# Designing a minibinder against DecR

DecR is a DNA-binding transcriptional activator from Pseudomonadota. The site considered here comprised a helix (Q126 to E138) carrying the leucines L129, L133 and L134, a short loop, and a strand (R143 to I149) followed by L151.

Target sequence: MTVFSDGDHLRPAPSQHMDEVDHRIVAHLRRDGRMPYKTLANELNLTEATVRSRVKRLEEGDSLRVVAVTDYEAVGYTMMLAVGIQVEGRAADVVAEDLAQFDEVFSVCQVIGTLDIETLAVARDQEHLSELLLRLGEVPGVRKLEPSIALDVLKNQSNWVPFGHAV

Starting binder: GLFFPFPNPEIDVLAAKKNGEWRLSVVQKAYEKDGEKYPAFILLLIKGDDLEELKKEAEEYLKEHGLEAKEYLILSEEDFKAYYKR

Structure prediction before any mutation:
Amino acid sequence: MTVFSDGDHLRPAPSQHMDEVDHRIVAHLRRDGRMPYKTLANELNLTEATVRSRVKRLEEGDSLRVVAVTDYEAVGYTMMLAVGIQVEGRAADVVAEDLAQFDEVFSVCQVIGTLDIETLAVARDQEHLSELLLRLGEVPGVRKLEPSIALDVLKNQSNWVPFGHAV
Amino acid sequence: GLFFPFPNPEIDVLAAKKNGEWRLSVVQKAYEKDGEKYPAFILLLIKGDDLEELKKEAEEYLKEHGLEAKEYLILSEEDFKAYYKR
């Protein structure tokens, strides 16, 4: 999902309302994103054509994305950090958009609190981390950076929300 | 992690001016323990027009976190950037 970097600016893309069939499809794909459409259709008592059509519509409307998720340590990033940012002299949404262009930064949120923007990022090592922080500090409008390094990541489920609580 | 081997971290406060603007960082200094090197780490980076205001902000940060600076260094931009490369 490209909340802040695609042609829809810094706002989330408009979503479509999901009907009951859509919800049932999404519920299964949340548990197994690689479930074959034939299997999904059989489990939901639908045709494969119906499932394929519904999934296509959900993906085209940005209501559903099925993606591979890679552990950052497996690709050589040993550090995860949060960077709190105070903005001055530029609009916070413009600064947030600039911050979202950094490959190391995988989350950028405007927030209500003592700071204006919270980011999440990864770094290969401490030298890379220091270089990254200096580069983030060069972004026009960034007045203050407060990094926090993760000592242990106990849960990390970005873009995940509770779903299907009541049966 | 960085803070694990540093029960009493040594802190420097660095400042450099670039394009008419001051930049100041509060840094946990590079450190060795048991033959292992732990590079410097930026705890806070702030910018502004008035160095004395930035120093005051850094002092408030240090007090809030129970830290004391060992040195306050005014550096060239080149040396400011090189500080983190050891």

All structures and binding outcomes here came from computation, not experiment. Residues numbered up to 86 belong to the binder, and those from 126 upward to DecR.

The binder's fifth strand, including F41 through K47, paired with the DecR strand, while its first helix reached R143 and K144 and its second faced the DecR helix. Each variant was built on the best design so far, called the template, and compared with it.

## 1. A40S, L43G, L45E, K47R

A40 grazed S130, and L43 grazed the DecR strand. L45 packed against L145 and shared a backbone hydrogen bond with it, while K47 bonded to the backbones of G137, V142 and R143. The variant was predicted to weaken binding. S40 bonded to Q126, but E45 lost the packing and R47 the V142 bond. Glutamate and glycine, both poor strand formers, may have loosened the pairing.

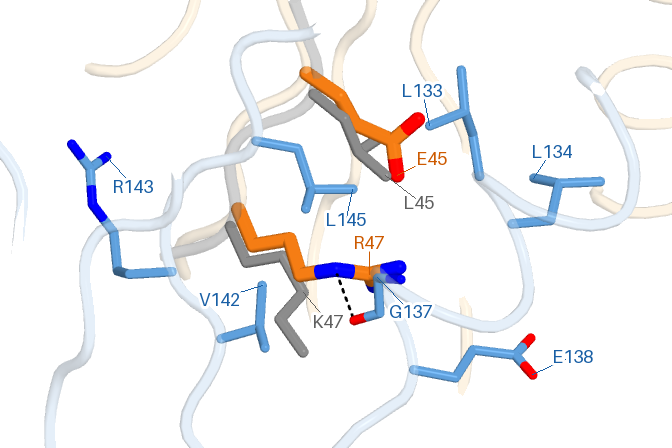
K47R and L45E near DecR G137, V142 and L145, with old side chains gray, new ones orange and target residues blue. Dashes in these pictures mark polar contacts in a single prediction; some don't hold up in repeat predictions, and the text doesn't count them.

## 2. R23V, P39N, F41Q, Y84F

R23 formed a salt bridge with E138, and P39 rested on Q126. F41 covered L129, P147 and I149, and Y84 lay against S130 and L134. Predicted binding was improved, and this variant became the template. V23 gave up the salt bridge, Q41 packed only on I149, and F84 kept the tyrosine's contacts. N39 added a backbone hydrogen bond to Q126, a possible but unisolated source of the gain.

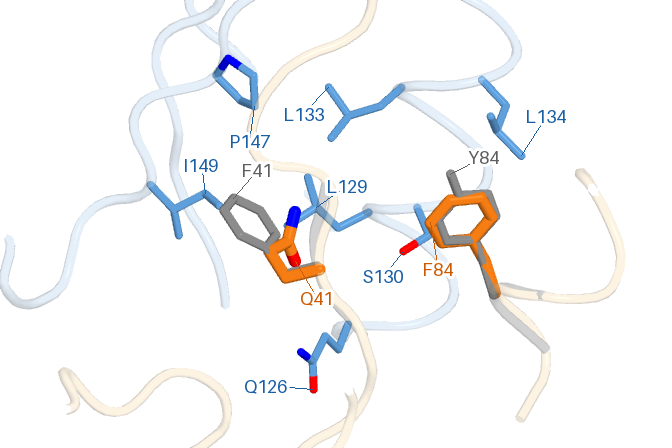
F41Q and Y84F beside DecR L129, S130, L134 and I149.

## 3. L43R, L54W

L43 brushed E146 and P147; L54, in the first helix, brushed R143. The pair was predicted to be harmful. R43 remained marginal, and W54 packed on R143, while I46 lost its contact with K144. Despite added contacts from F4 and K47, replacing two leucines may have disturbed the binder's own packing.

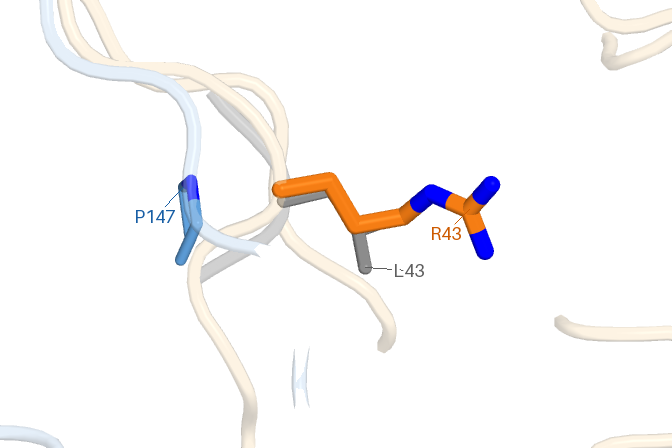
L43R near DecR P147.

## 4. A40G, E57L, F80Y, K85R

E57 formed a salt bridge with R143, and F80 packed on L134. A40 lay lightly against Q126 and S130, and K85 against E127. These substitutions were predicted to destabilize the complex severely. Y80 still met L134, R85 made no lasting contact, and G40 took over the backbone bond to Q126 from N39. L57 could not pair with a positive charge, a likely contributor.

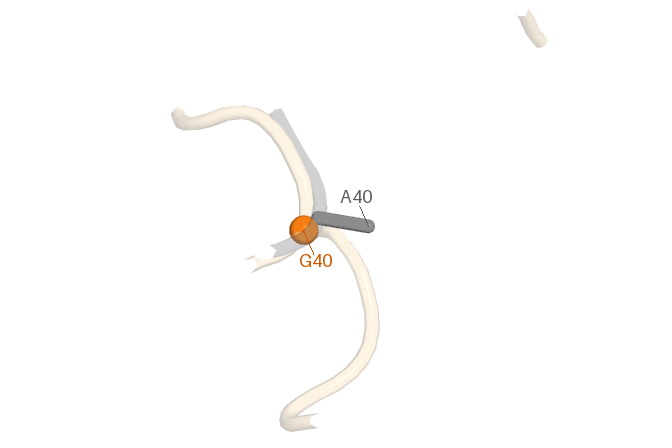
A40G, with no DecR residue close enough to be drawn.

## 5. A30G, A40P

Both alanines sat in loops, A30 without a stable DecR contact and A40 skimming Q126 and S130. Predicted binding was essentially unchanged, so the template stayed. G30 remained uninvolved, and P40 made a backbone hydrogen bond to S130 with no evident benefit.

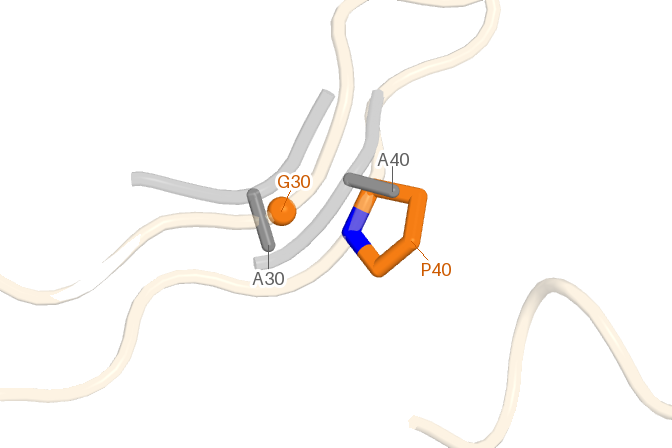
A40P and A30G, with no DecR residue within drawing range.

## 6. A40P, Y61W

The same A40 substitution was combined with one at Y61, a first-helix residue just reaching E146. The combination was predicted to be harmless, though no better. P40 again bonded to S130, and W61 bonded to E146. Such peripheral hydrogen bonds may merely replace bonds to water.

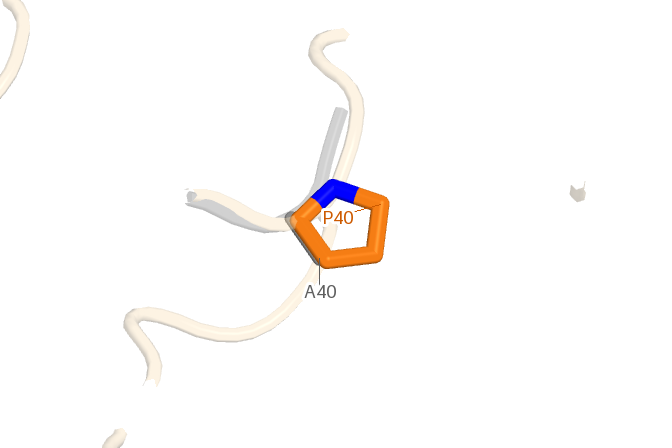
A40P, shown without DecR residues because none lay close enough.

## 7. K18R, Q41A, L44N, F84Y

K18 only grazed E138 in this comparison. Q41 packed on I149, L44 on K144, and F84 on S130 and L134. Predicted binding was sharply reduced. R18 formed a salt bridge with E138 and Y84 kept the helix contacts, but A41 and N44 barely reached DecR. Shortening two side chains along the paired strand probably cost more than the bridge returned.

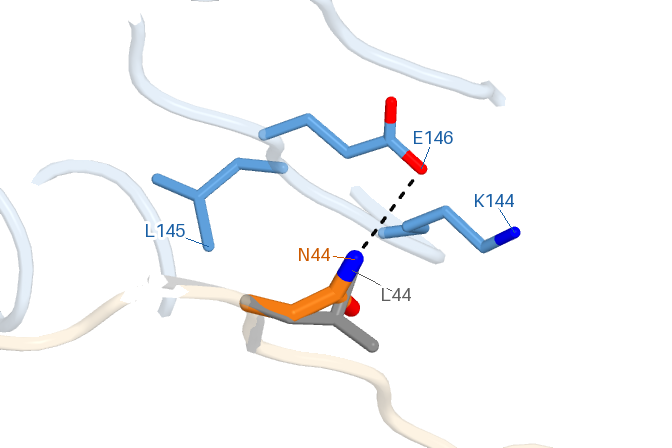
L44N opposite DecR K144, L145 and E146.

## 8. F6Y, Y38L

F6 had no consistent contact with DecR, and Y38, in the fourth strand, brushed Q126. The substitutions left predicted binding about the same. Y6 stayed out of the interface, and L38 packed on Q126, apparently too peripheral a contact to matter.

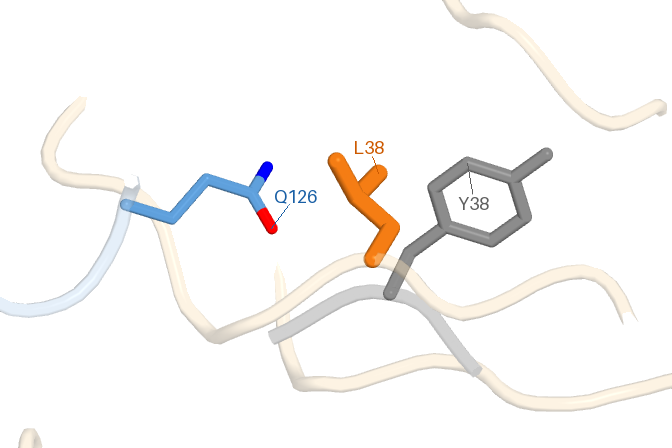
Y38L next to DecR Q126.

## 9. F3N, E77Y

F3, in the N-terminal loop, barely reached L151. E77, in the second helix, had no steady contact, although it had approached E138 in the starting design. The variant was predicted to strengthen binding and became the template. N3 packed on L151, Y77 hydrogen-bonded to E138, and K81 now packed on L134. Exchanging an acid for a hydrogen-bond donor plausibly suited E138, though N3 may also have contributed.

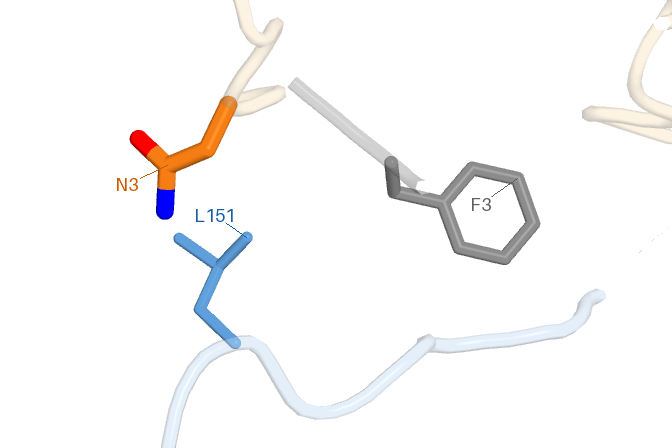
F3N near DecR L151, with the old binder laid onto the new pose.

## 10. F4L, D50S

Neither loop residue held a steady contact with DecR. Changing them was predicted to be harmless but brought no gain. L4 and S50 were equally uninvolved, which presumably explained the tolerance.

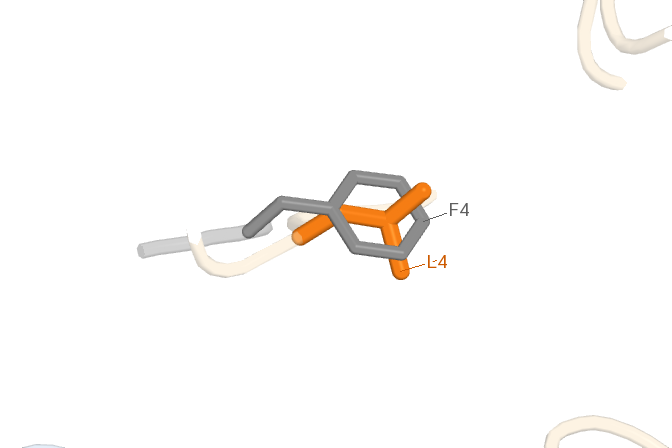
F4L, with no DecR residue near enough to appear.

## 11. Q41L, L44W, K47E, E57Q

Q41 and L44 packed on I149 and K144 respectively. K47 bonded to the backbones of G137, V142 and R143, and E57 bridged to R143 and K144. This set was predicted to impair binding greatly. L41 added L129 and W44 bonded to E146, but E47 lost G137 and V142, and the salt bridges of both position 57 and K18 vanished. The carbonyls at a helix's end favor a positive partner, so glutamate was probably a poor match.

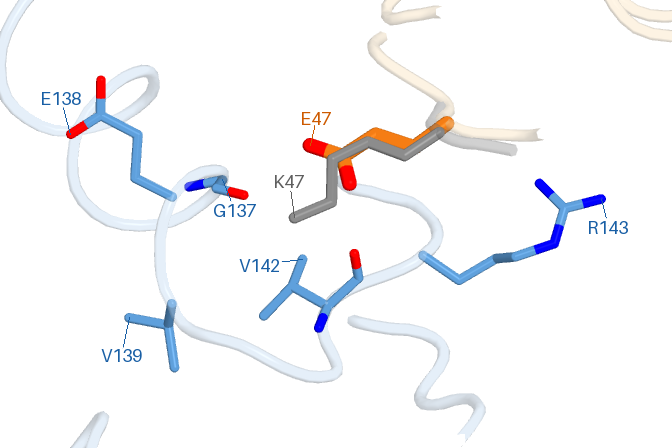
K47E beside DecR G137, E138, V142 and R143.

## 12. Y38K, Q41R, L43I, L54Y

Q41 packed on I149, while the others made glancing contacts: Y38 with Q126, L43 with E146 and P147, and L54 with R143. Predicted binding fell steeply. The variant could not be placed reliably on DecR, so no contacts were available to explain why.

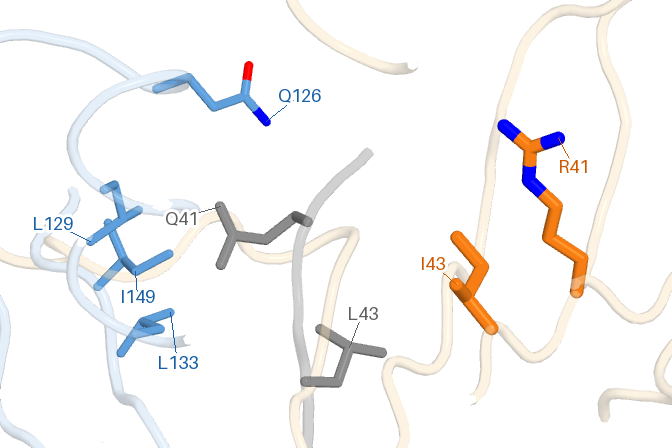
Q41R and L43I near DecR L129, L133 and I149, with the variant laid onto the template's pose.

## 13. Y31R, K81R

Y31, in the third strand, had no regular contact, and K81 packed on L134. Predicted binding was effectively unchanged. R31 grazed Q126, while R81 kept L134 and added a salt bridge with E138. With K18 and Y77 already engaging that glutamate, another partner may have been redundant.

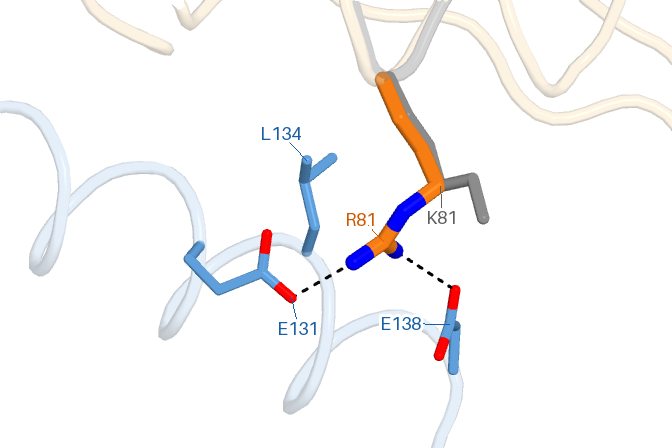
K81R near DecR L134 and E138.

## 14. A40D, L45Y

A40 skimmed S130, and L45 both paired with and packed on L145. The variant was predicted to destabilize the complex. Y45 kept these contacts and reached L134 and G137, but I42 lost L134, and D40 replaced N39 as the backbone partner of Q126. The ring may have displaced existing packing.

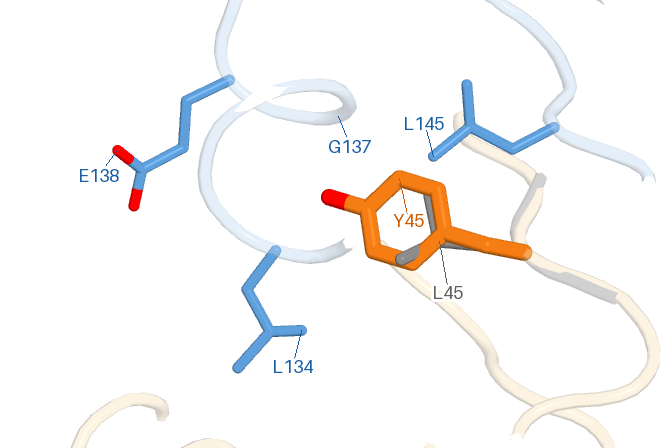
L45Y among DecR L134, G137 and L145.

## 15. N3K, N39Q, A40V, K47R

N3 packed on L151, N39 packed on and bonded to Q126, A40 grazed S130, and K47 held the backbone around G137. Together the substitutions were predicted to weaken binding. K3 lost L151, and the Q126 bond shifted from position 39 to V40. R47 kept lysine's bonds and added more, including one to V139, so the losses may have arisen in the binder's loops.

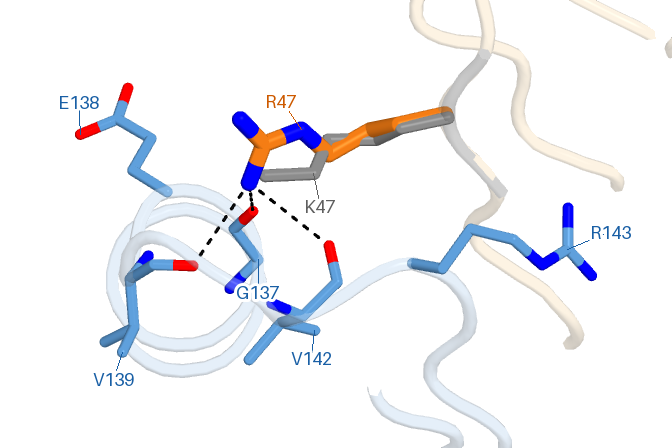
K47R beside DecR G137, V139, V142 and R143.

## 16. N3Q, L43Q, L45M, K81E

N3 packed on L151, L45 on L145 and K81 on L134, while L43 brushed E146 and P147. The changes were predicted to be harmful. Q3 lost its contact, Q43 stayed marginal, and M45 kept its backbone bond but packed on L134 instead. E81 still touched L134 but brought negative charge near E138, probably causing repulsion.

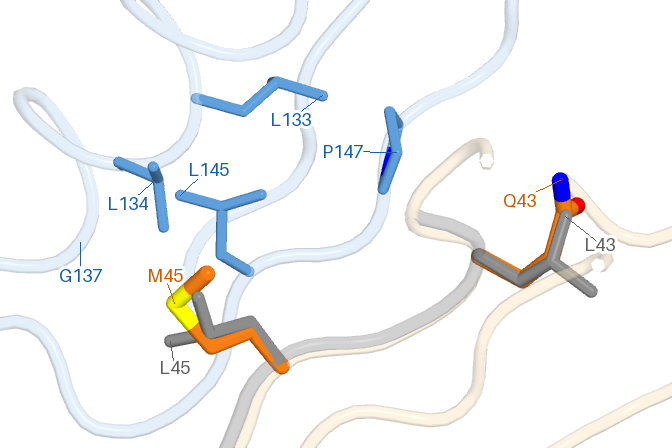
L45M and L43Q near DecR L134, L145 and P147.

## 17. L43I, L44H, L45I, K47H

All four sat in the paired strand: L43 near E146 and P147, L44 on K144, L45 on L145, and K47 bonded to G137, V142 and R143. Predicted binding was greatly reduced. Yet I43 still grazed P147, H44 added E146, and I45 and H47 retained their predecessors' contacts. The contacts did not explain the drop, although histidine would largely lack lysine's charge.

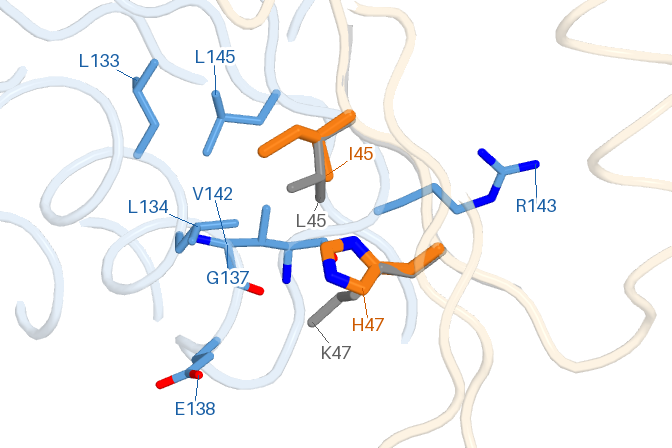
K47H and L45I near DecR G137, V142, R143 and L145.

## The final design and what DecR wants

Variant 9 was the overall best, carrying F3N, R23V, P39N, F41Q, E77Y and Y84F. It was predicted to bind far better than the starting design, with a confidently modelled interface.

Final binder: GLNFPFPNPEIDVLAAKKNGEWVLSVVQKAYEKDGEKYNAQILLLIKGDDLEELKKEAEEYLKEHGLEAKEYLILSYEDFKAYFKR

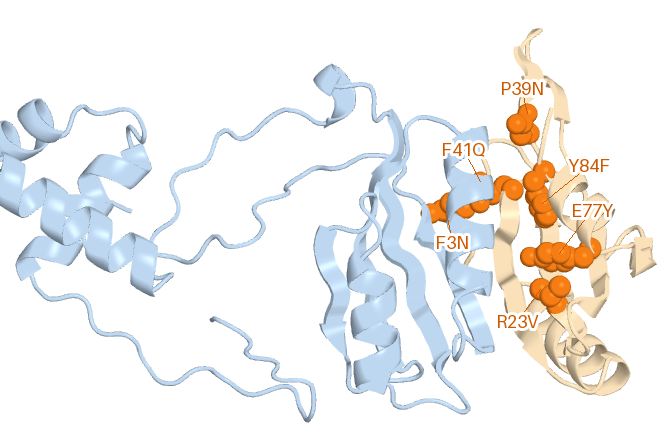
The final complex, with DecR pale blue, the binder pale orange and side chains differing from the start as orange spheres.

The predictions favored a binder strand paired with DecR's, with leucines at 43 to 45 and lysine at 47 to meet the backbone at G137 and V142. They also favored an acid at binder position 57 opposite R143 and K144. Every variant altering one of these positions fared worse, although none changed only one residue.

Around DecR L134, the favored design placed hydrophobic I42, F80 and F84, along with the long side chain of K81. E138 was met by a positive charge and a hydrogen-bond donor, K18 and Y77. At the edges, polar N3, N39 and Q41 rested on DecR L151, Q126 and I149 respectively.

The predictions argued against acids near E138, removing the charge at 47 or 57, and substituting the strand leucines or enlarging L54. Loop positions away from DecR tolerated change, and extra contacts alone were no assurance of stronger predicted binding.